# Designing a nanobody against an archaeal phosphoribosyltransferase domain-containing protein

Target sequence: MRSLEELSKKALELKDKGMSTYEIADELKVQADTVVWLLLHKKDAGQKPKDAYDVYVNWNPIGSSVRRLTLVGRAMADTVREAVESGSMEEPEVVAGIEGGAMALGLIVARSLGKPMASVRPQRLGEKKVAGAINPSFSHVEGKKVLIVDTILRMGETIRAAIETLEAVKAKPVGVTVLANKSGKESIEGIPLRSLVELLPVATQ

Starting nanobody (VHH): QVQLVESGGALVQPGGSLRLSCAASGFTFSSPLVRWYRQAPGKEREWVAGMYGKGGTKSYEDSVKGRFTISRDDARNTVYLQMNSLKPEDTAVYYCNVHVTENYWGQGTQVTVSS

This is the structural model for those sequences.
């Protein structure tokens, strides 16, 4: 997406599919206020600058290429391998992708680490309390050390929900790896976090 | 069997300090993730601080960073939460949490920050 107009169009498409503001925010990895602003459709004069800073991460050049997904997922796995080798992360026994956009990267990370793959649907999708689930078509996690794989870390709500879901079924989340980290955090609920890129707000004055 | 006992909760004035203790039996803190959570009336339980692995990597929720310090005493098999510059919004029941093969929780200790 090269423009705010294209991003606004995407937000509207997701709304037309019946997604809530919070579900759209999670899909686009932006704040809910950003989604509201995008849906207001800035066609007229009098649009005011947004006071809050936000950024949309367009990772389509990675996601649209199996080759680039493979290279990126291997890089994500290497951040985990390094953390395990240094003792800063326990070695995972299962790799769990967050259900949806993270499953492709989860597959590559699992393959790269030589681990089985699970799929987690977090209970707090879109900030509503939705029962979390471990997809039975993938590996079981009970009693296992689990690595969580996601794409863009925003405020950590999705990953916290995944942790809660995993712990409820007696799995042990031991680490998180993401493509991009917008949160400024190095851990989620004390669990080590690794990322390929960090997005840090910087004051220009 | 794993048991956790929190202590040290008290009534303190804003700006005051307090040290919570979590005494453990049935495991050592050196390997597992140890966490402190808190729950204010009418709110969901929230994570406050954690200590991970043998190296004891510490992490904190943003609202307590710089004011709270998690630590441990291996000789006493005890984890601490030093709470400085306390604010009324820190009022809550504080829980120690350990994940060994499953989650273990203590019964909690009440911290009240009131002028």
């Amino acid at each position: 997406m090269r423009s705010l107009e294209e991003l606004s169009k995407k937000a509207l498409e997701l709304k037309d599919k019946g997604m809530s503001t919070y579900e759209i925010a999670d899909e686009l990895k932006v704040q809910a206020d950003t989604v509201v602003w995008l849906l207001l459709h800035k066609k007229d004069a009098g649009q005011k600058p947004k006071d809050a800073y936000d950024v949309y991460v367009n990772w389509n050049p990675i996601g649209s290429s199996v080759r680039r997904l493979t290279l990126v997922g291997r890089a994500m796995a290497d951040t985990v391998r390094e953390a395990v080798e240094s003792g800063s992360m326990e070695e995972p026994e299962v790799v769990a992708g967050i259900e949806g956009g993270a499953m492709a990267l989860g597959l590559i990370v699992a393959r790269s680490l030589g681990k089985p793959m699970a799929s987690v649907r977090p209970q707090r999708l879109g900030e509503k309390k939705v029962a979390g689930a471990i997809n039975p078509s993938f590996s079981h996690v009970e009693g296992k050390k689990v690595l969580i794989v996601d794409t863009i870390l925003r405020m950590g709500e999705t990953i916290r929900a995944a942790i809660e879901t995993l712990e409820a079924v007696k799995a042990k989340p031991v680490g998180v790896t993401v493509l991009a980290n917008k949160s400024g955090k190095e851990s989620i609920e004390g669990i080590p976090l690794r990322s390929l890129v960090e997005l840090l707000p910087v004051a220009t004055q | 069997q794993v048991q956790l006992v929190e202590s040290g909760g008290a009534l303190v004035q804003p700006g005051g300090s307090l040290r919570l203790s979590c005494a453990a039996s049935g495991f050592t803190f050196s390997s597992p993730l140890v966490r402190w959570y808190r729950q204010a009336p009418g709110k969901e339980r929230e994570w406050v601080a954690g200590m991970y692995g043998k190296g004891g990597t510490k992490s904190y929720e943003d609202s307590v960073k710089g004011r709270f310090t998690i630590s441990r005493d291996d000789a006493r098999n005890t984890v601490y939460l030093q709470m400085n510059s306390l604010k009324p919004e820190d009022t809550a029941v504080y829980y120690c949490n350990v994940h060994v093969t499953e989650n273990y929780w203590g019964q909690g200790t009440q911290v009240t920050v009131s002028s």

The site on this archaeal protein consisted mostly of loops, around target residues 87–90, 170–174 and 185–191, along with Glu167 on a helix and Pro192 on a strand. Numbering is sequential along each chain rather than by an antibody scheme, and all mutations were in the binder. Every structure and binding outcome here was computed, and nothing was measured.

## The CDR1 and CDR2 face

The first variant, p.Leu33Met + p.Ser59Asn, changed a CDR1 leucine that rested against target Gly190 and Ile191 and a CDR2 serine that hydrogen-bonded to target Ser187. Owing to the pair, the predicted complex weakened greatly, and the starting sequence remained the working design. No reliable binding pose emerged, and neither mutation could be blamed individually.

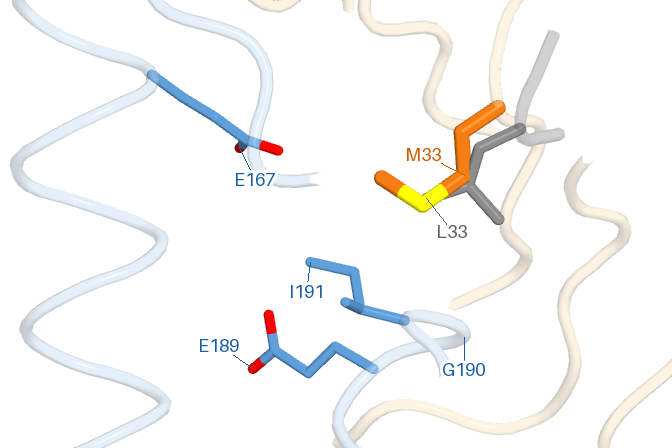
Close-up of p.Leu33Met, with the old side chain in gray, the new one in orange, and target Glu167, Glu189, Gly190 and Ile191 in blue. Dashes in these pictures mark polar contacts in a single prediction; the discussion ignores those that don't recur across predictions.

The mutation p.Leu33Thr changed only the leucine lying against target Gly190 and Ile191. Carrying it, the nanobody was predicted to be a far weaker binder than the working design. It could not be placed on the target with confidence, perhaps because the shorter, more polar threonine could not fill leucine's space.

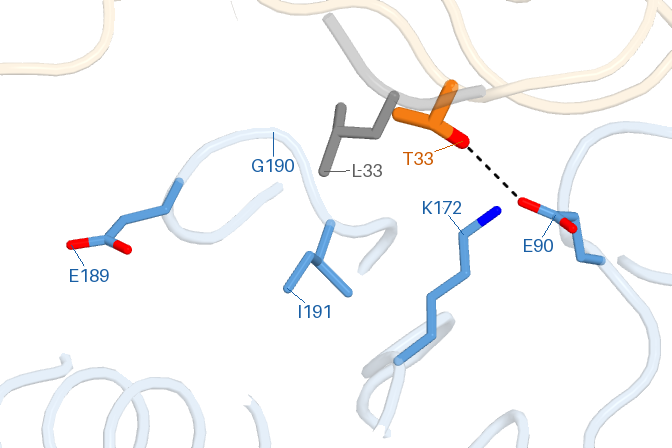
The p.Leu33Thr mutation near target Glu189, Gly190 and Ile191.

Also in CDR1, p.Arg35His replaced an arginine that formed salt bridges with target Glu167 and Glu189. The expected effect on affinity was severely detrimental. The binding geometry became uncertain; histidine, shorter and mostly uncharged, probably could not balance these acidic side chains.

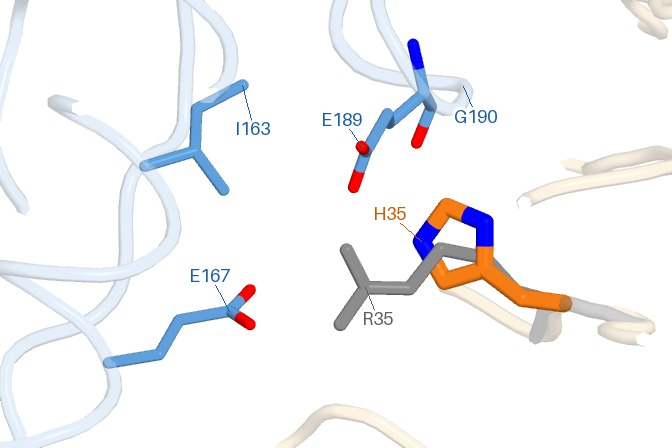
The p.Arg35His variant laid onto the earlier design's pose, with target Ile163, Glu167, Glu189 and Gly190.

In CDR2, p.Tyr52Asn removed a tyrosine that lay against target Met89, Glu90 and Pro192 and hydrogen-bonded to the backbone of Glu90 and Val174. The sequence containing it was predicted to bind far more loosely and was not kept. No dependable pose was found. Asparagine can form hydrogen bonds, but it likely lacked the reach and broad surface of the ring.

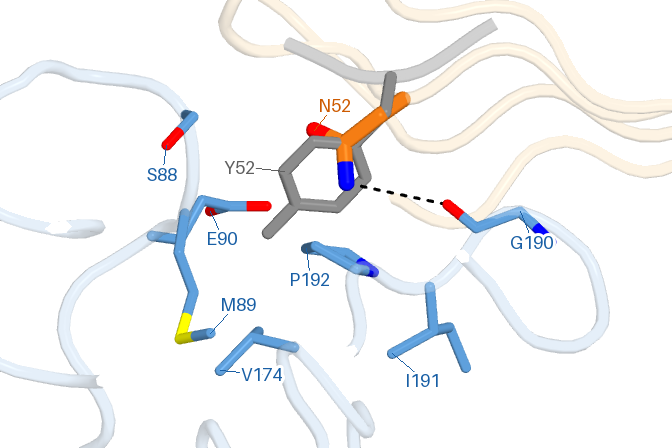
The p.Tyr52Asn mutation among target Met89, Glu90, Val174 and Pro192.

## CDR3 and the CDR2 rim

The CDR3 mutation p.His99Asn replaced a histidine that hydrogen-bonded to the backbone of target Ala171 and leaned on Lys172. With this change, the modelled complex strengthened, and the variant became the working design. Asn99 formed a hydrogen bond to target Glu167 instead, suggesting that a compact amide suited this polar patch better than the ring.

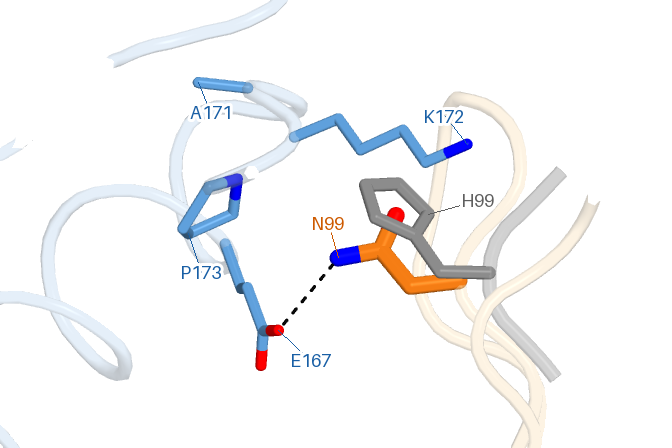
The p.His99Asn mutation with target Glu167, Ala171, Lys172 and Pro173.

In CDR2, p.Gly55Leu added a side chain where glycine had made no lasting contact with the target. Carrying it, the nanobody was predicted to be a stronger binder, and Leu55 joined Asn99 in the working design. The leucine settled against target Gly87 and Ser88, probably extending the buried surface onto that loop.

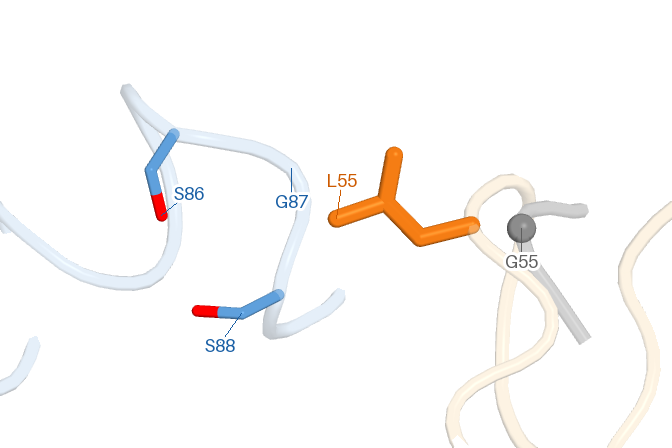
The p.Gly55Leu mutation beside target Ser86, Gly87 and Ser88.

The mutation p.Thr101Ile altered a CDR3 threonine that only grazed target Lys170. Its computed effect on affinity was detrimental, so threonine stayed. Isoleucine grazed the same lysine, and the contacts did not explain the loss.

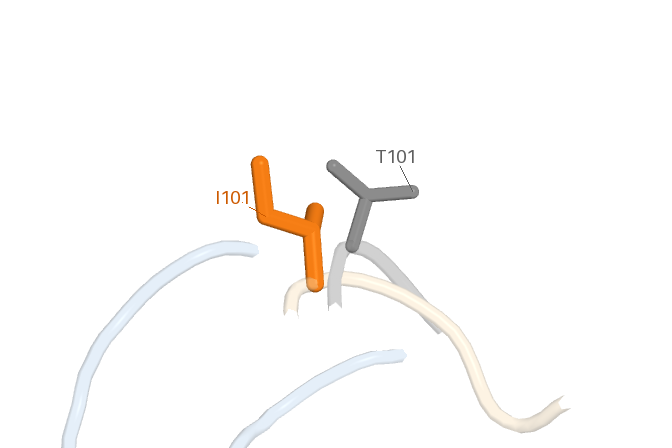
The p.Thr101Ile mutation, with no target residue close enough to draw.

In CDR2, p.Lys58Ile replaced a lysine with no persistent target contact. The resulting sequence was predicted to bind more loosely and was set aside. Isoleucine found no partner either, so any cause was presumably indirect, such as altered charge or loop shape.

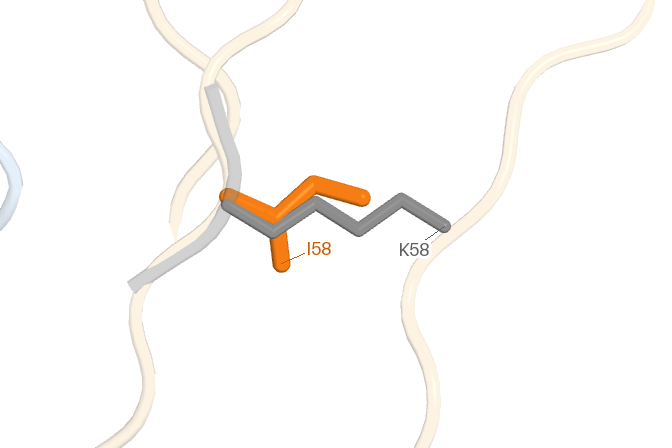
The p.Lys58Ile mutation, with no target residue near enough to be shown.

The CDR3 mutation p.Asn103Leu replaced an asparagine that both touched and hydrogen-bonded to target Glu167. The predicted complex held about as well as before, and the working design kept asparagine. Leucine lay against Glu167 without the hydrogen bond, while binder Asn99 gained contact with target Lys172. The bond was apparently dispensable, or offset by packing.

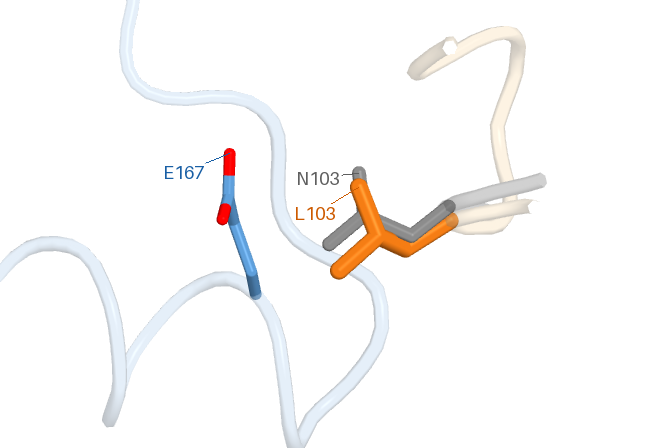
The p.Asn103Leu mutation next to target Glu167.

## Around target Gly87–Glu90 and Glu167

The variant p.Ser31Lys + p.Tyr52Glu changed a CDR1 serine that brushed target Glu90, together with the CDR2 tyrosine, which now lay against target Met89, Val174 and Pro192 and retained its backbone hydrogen bonds. Carrying both, the nanobody was expected to be a far weaker binder than the working design. No credible pose emerged. Putting a charge in place of the ring on a largely nonpolar patch was a plausible cause, although the mutations were not tested separately.

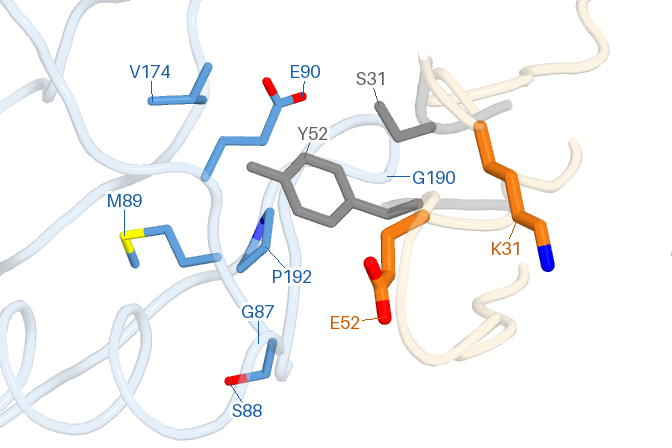
The p.Ser31Lys + p.Tyr52Glu variant with target Met89, Glu90, Val174 and Pro192.

The mutation p.Leu55Ala trimmed the side chain covering target Gly87 and Ser88. The predicted effect on affinity was unfavorable. Like the original glycine, alanine made no stable contact, which suggested that leucine's benefit came from its reach and not simply from replacing a flexible residue.

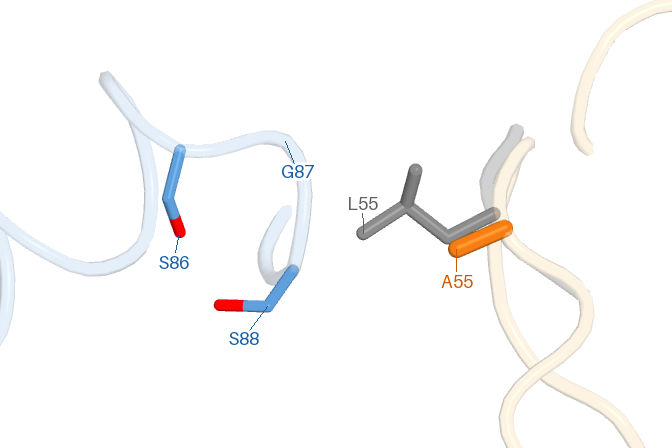
The p.Leu55Ala mutation beside target Ser86, Gly87 and Ser88.

In CDR3, p.Asn103Asp exchanged the amide hydrogen-bonded to target Glu167 for a carboxylate. This sequence bound far more loosely in the prediction, and its placement on the target was unreliable. Since leucine had given up the same hydrogen bond at no evident cost, repulsion between the acidic groups was the likelier explanation.

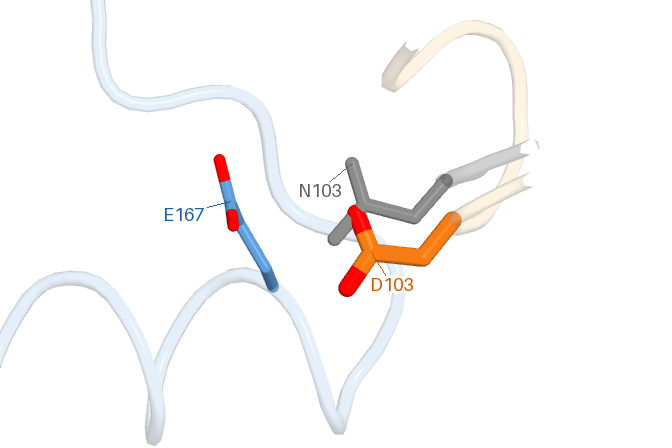
The p.Asn103Asp mutation next to target Glu167.

The mutation p.Tyr52Gln replaced the tyrosine that contacted target Met89, Val174 and Pro192 and bonded to the backbone of Glu90 and Val174. Owing to it, the computed complex weakened sharply, and the working design was left unchanged. Glutamine still touched Val174 and Pro192 but lost Met89 and the hydrogen bonds. Binder Leu33 and Leu55 also lost contact with target Gly190 and Ser88, respectively. Together with the asparagine and glutamate variants, this suggested that tyrosine anchored the surrounding interface.

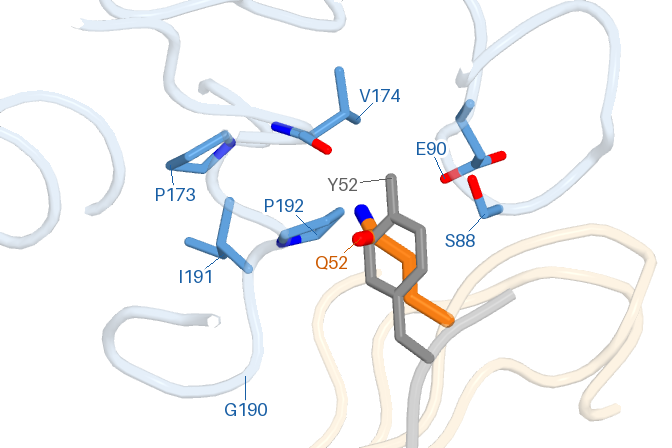
The p.Tyr52Gln mutation among target Ser88, Glu90, Val174 and Pro192.

## CDR3 and the target's Lys185–Ile191 loop

The variant p.Thr101Ser + p.Asn103Leu changed the threonine that skimmed target Lys170 and the asparagine bonded to target Glu167. Carrying both, the nanobody was predicted to be a stronger binder and became the working design. Ser101 still only skimmed Lys170, Leu103 rested on Glu167, and binder Asn99 lost its hydrogen bond to that glutamate. Because p.Asn103Leu alone had made little difference, the gain seemed to require Ser101, either by itself or in combination. The contacts did not show why.

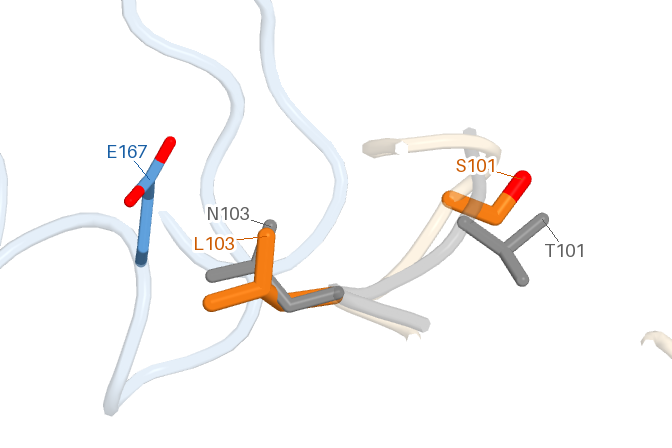
The p.Thr101Ser + p.Asn103Leu variant with target Glu167.

In CDR1, p.Leu33Ser shortened the side chain lying on target Gly190 and Ile191. The expected effect on affinity was strongly detrimental, and leucine was retained. Serine held no consistent contact, while binder Tyr52 gained target Ile191 and lost Met89. As with threonine, a small polar residue probably left this space unfilled.

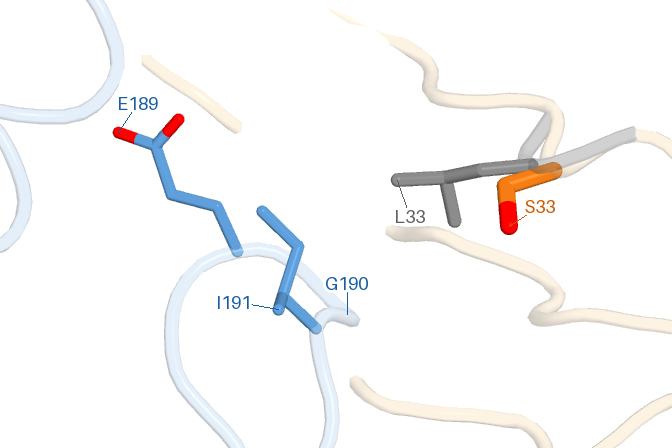
The p.Leu33Ser mutation near target Glu189, Gly190 and Ile191.

In CDR2, p.Ser59Leu enlarged a serine that by then only lightly touched target Ser187 and Gly190. The sequence containing it was predicted to bind more loosely and was dropped. Leucine pressed against target Glu186, Ser187 and Gly190, binder Glu61 gained a salt bridge to target Lys185, and a backbone hydrogen bond linked binder Val100 to target Lys172. However, binder Leu33 lost target Gly190 and binder Leu55 lost target Ser88. The added bulk may have shifted the nanobody away from more valuable packing.

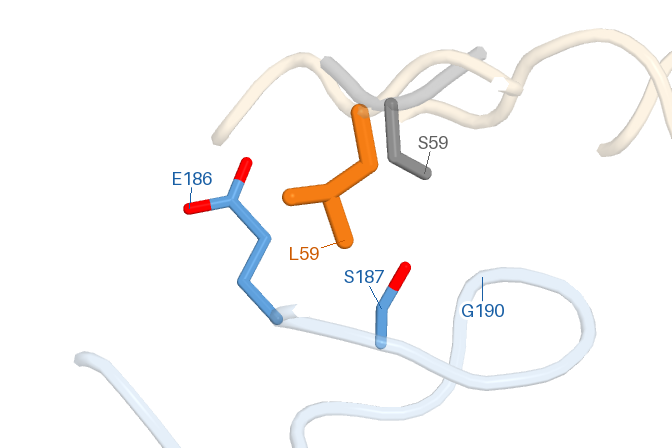
The p.Ser59Leu mutation with target Glu186, Ser187 and Gly190.

## The whole interface

The best design carried p.Gly55Leu + p.His99Asn + p.Thr101Ser + p.Asn103Leu. It was predicted to bind far better than the starting nanobody, with a confidently modelled interface.

Final sequence: QVQLVESGGALVQPGGSLRLSCAASGFTFSSPLVRWYRQAPGKEREWVAGMYGKLGTKSYEDSVKGRFTISRDDARNTVYLQMNSLKPEDTAVYYCNVNVSELYWGQGTQVTVSS

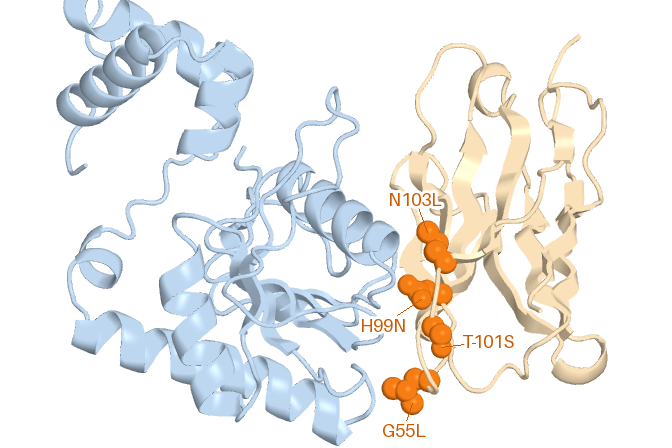
The whole final complex, with the target in pale blue, the binder in pale orange, and side chains that differ from the start as orange spheres.

The predictions favored a binder built around Tyr52, with its ring against target Met89, Val174 and Pro192 and its hydrogen bonds to the target backbone. They also favored leucine at 33 against target Gly190 and Ile191, the long, positive Arg35 paired with target Glu167, and leucine at 55 to reach target Gly87 and Ser88. In CDR3, the preferred combination was Ser101 with Leu103, plus Asn99, which in the final model bonded to the backbone of target Ala171 and touched Lys172.

Other contacts persisted but were never tested by mutation: binder Tyr37 and Trp47 at target Glu189, and salt bridges from binder Asp62 and Glu102 to target Lys185 and Lys170, respectively.

The predictions disfavored small polar residues at binder position 33, histidine at 35, nonaromatic polar residues at 52, and a negative charge at 103 beside target Glu167. Smaller penalties came with a short side chain at 55, isoleucine at 58 or 101, and leucine at 59, even though that leucine added contacts.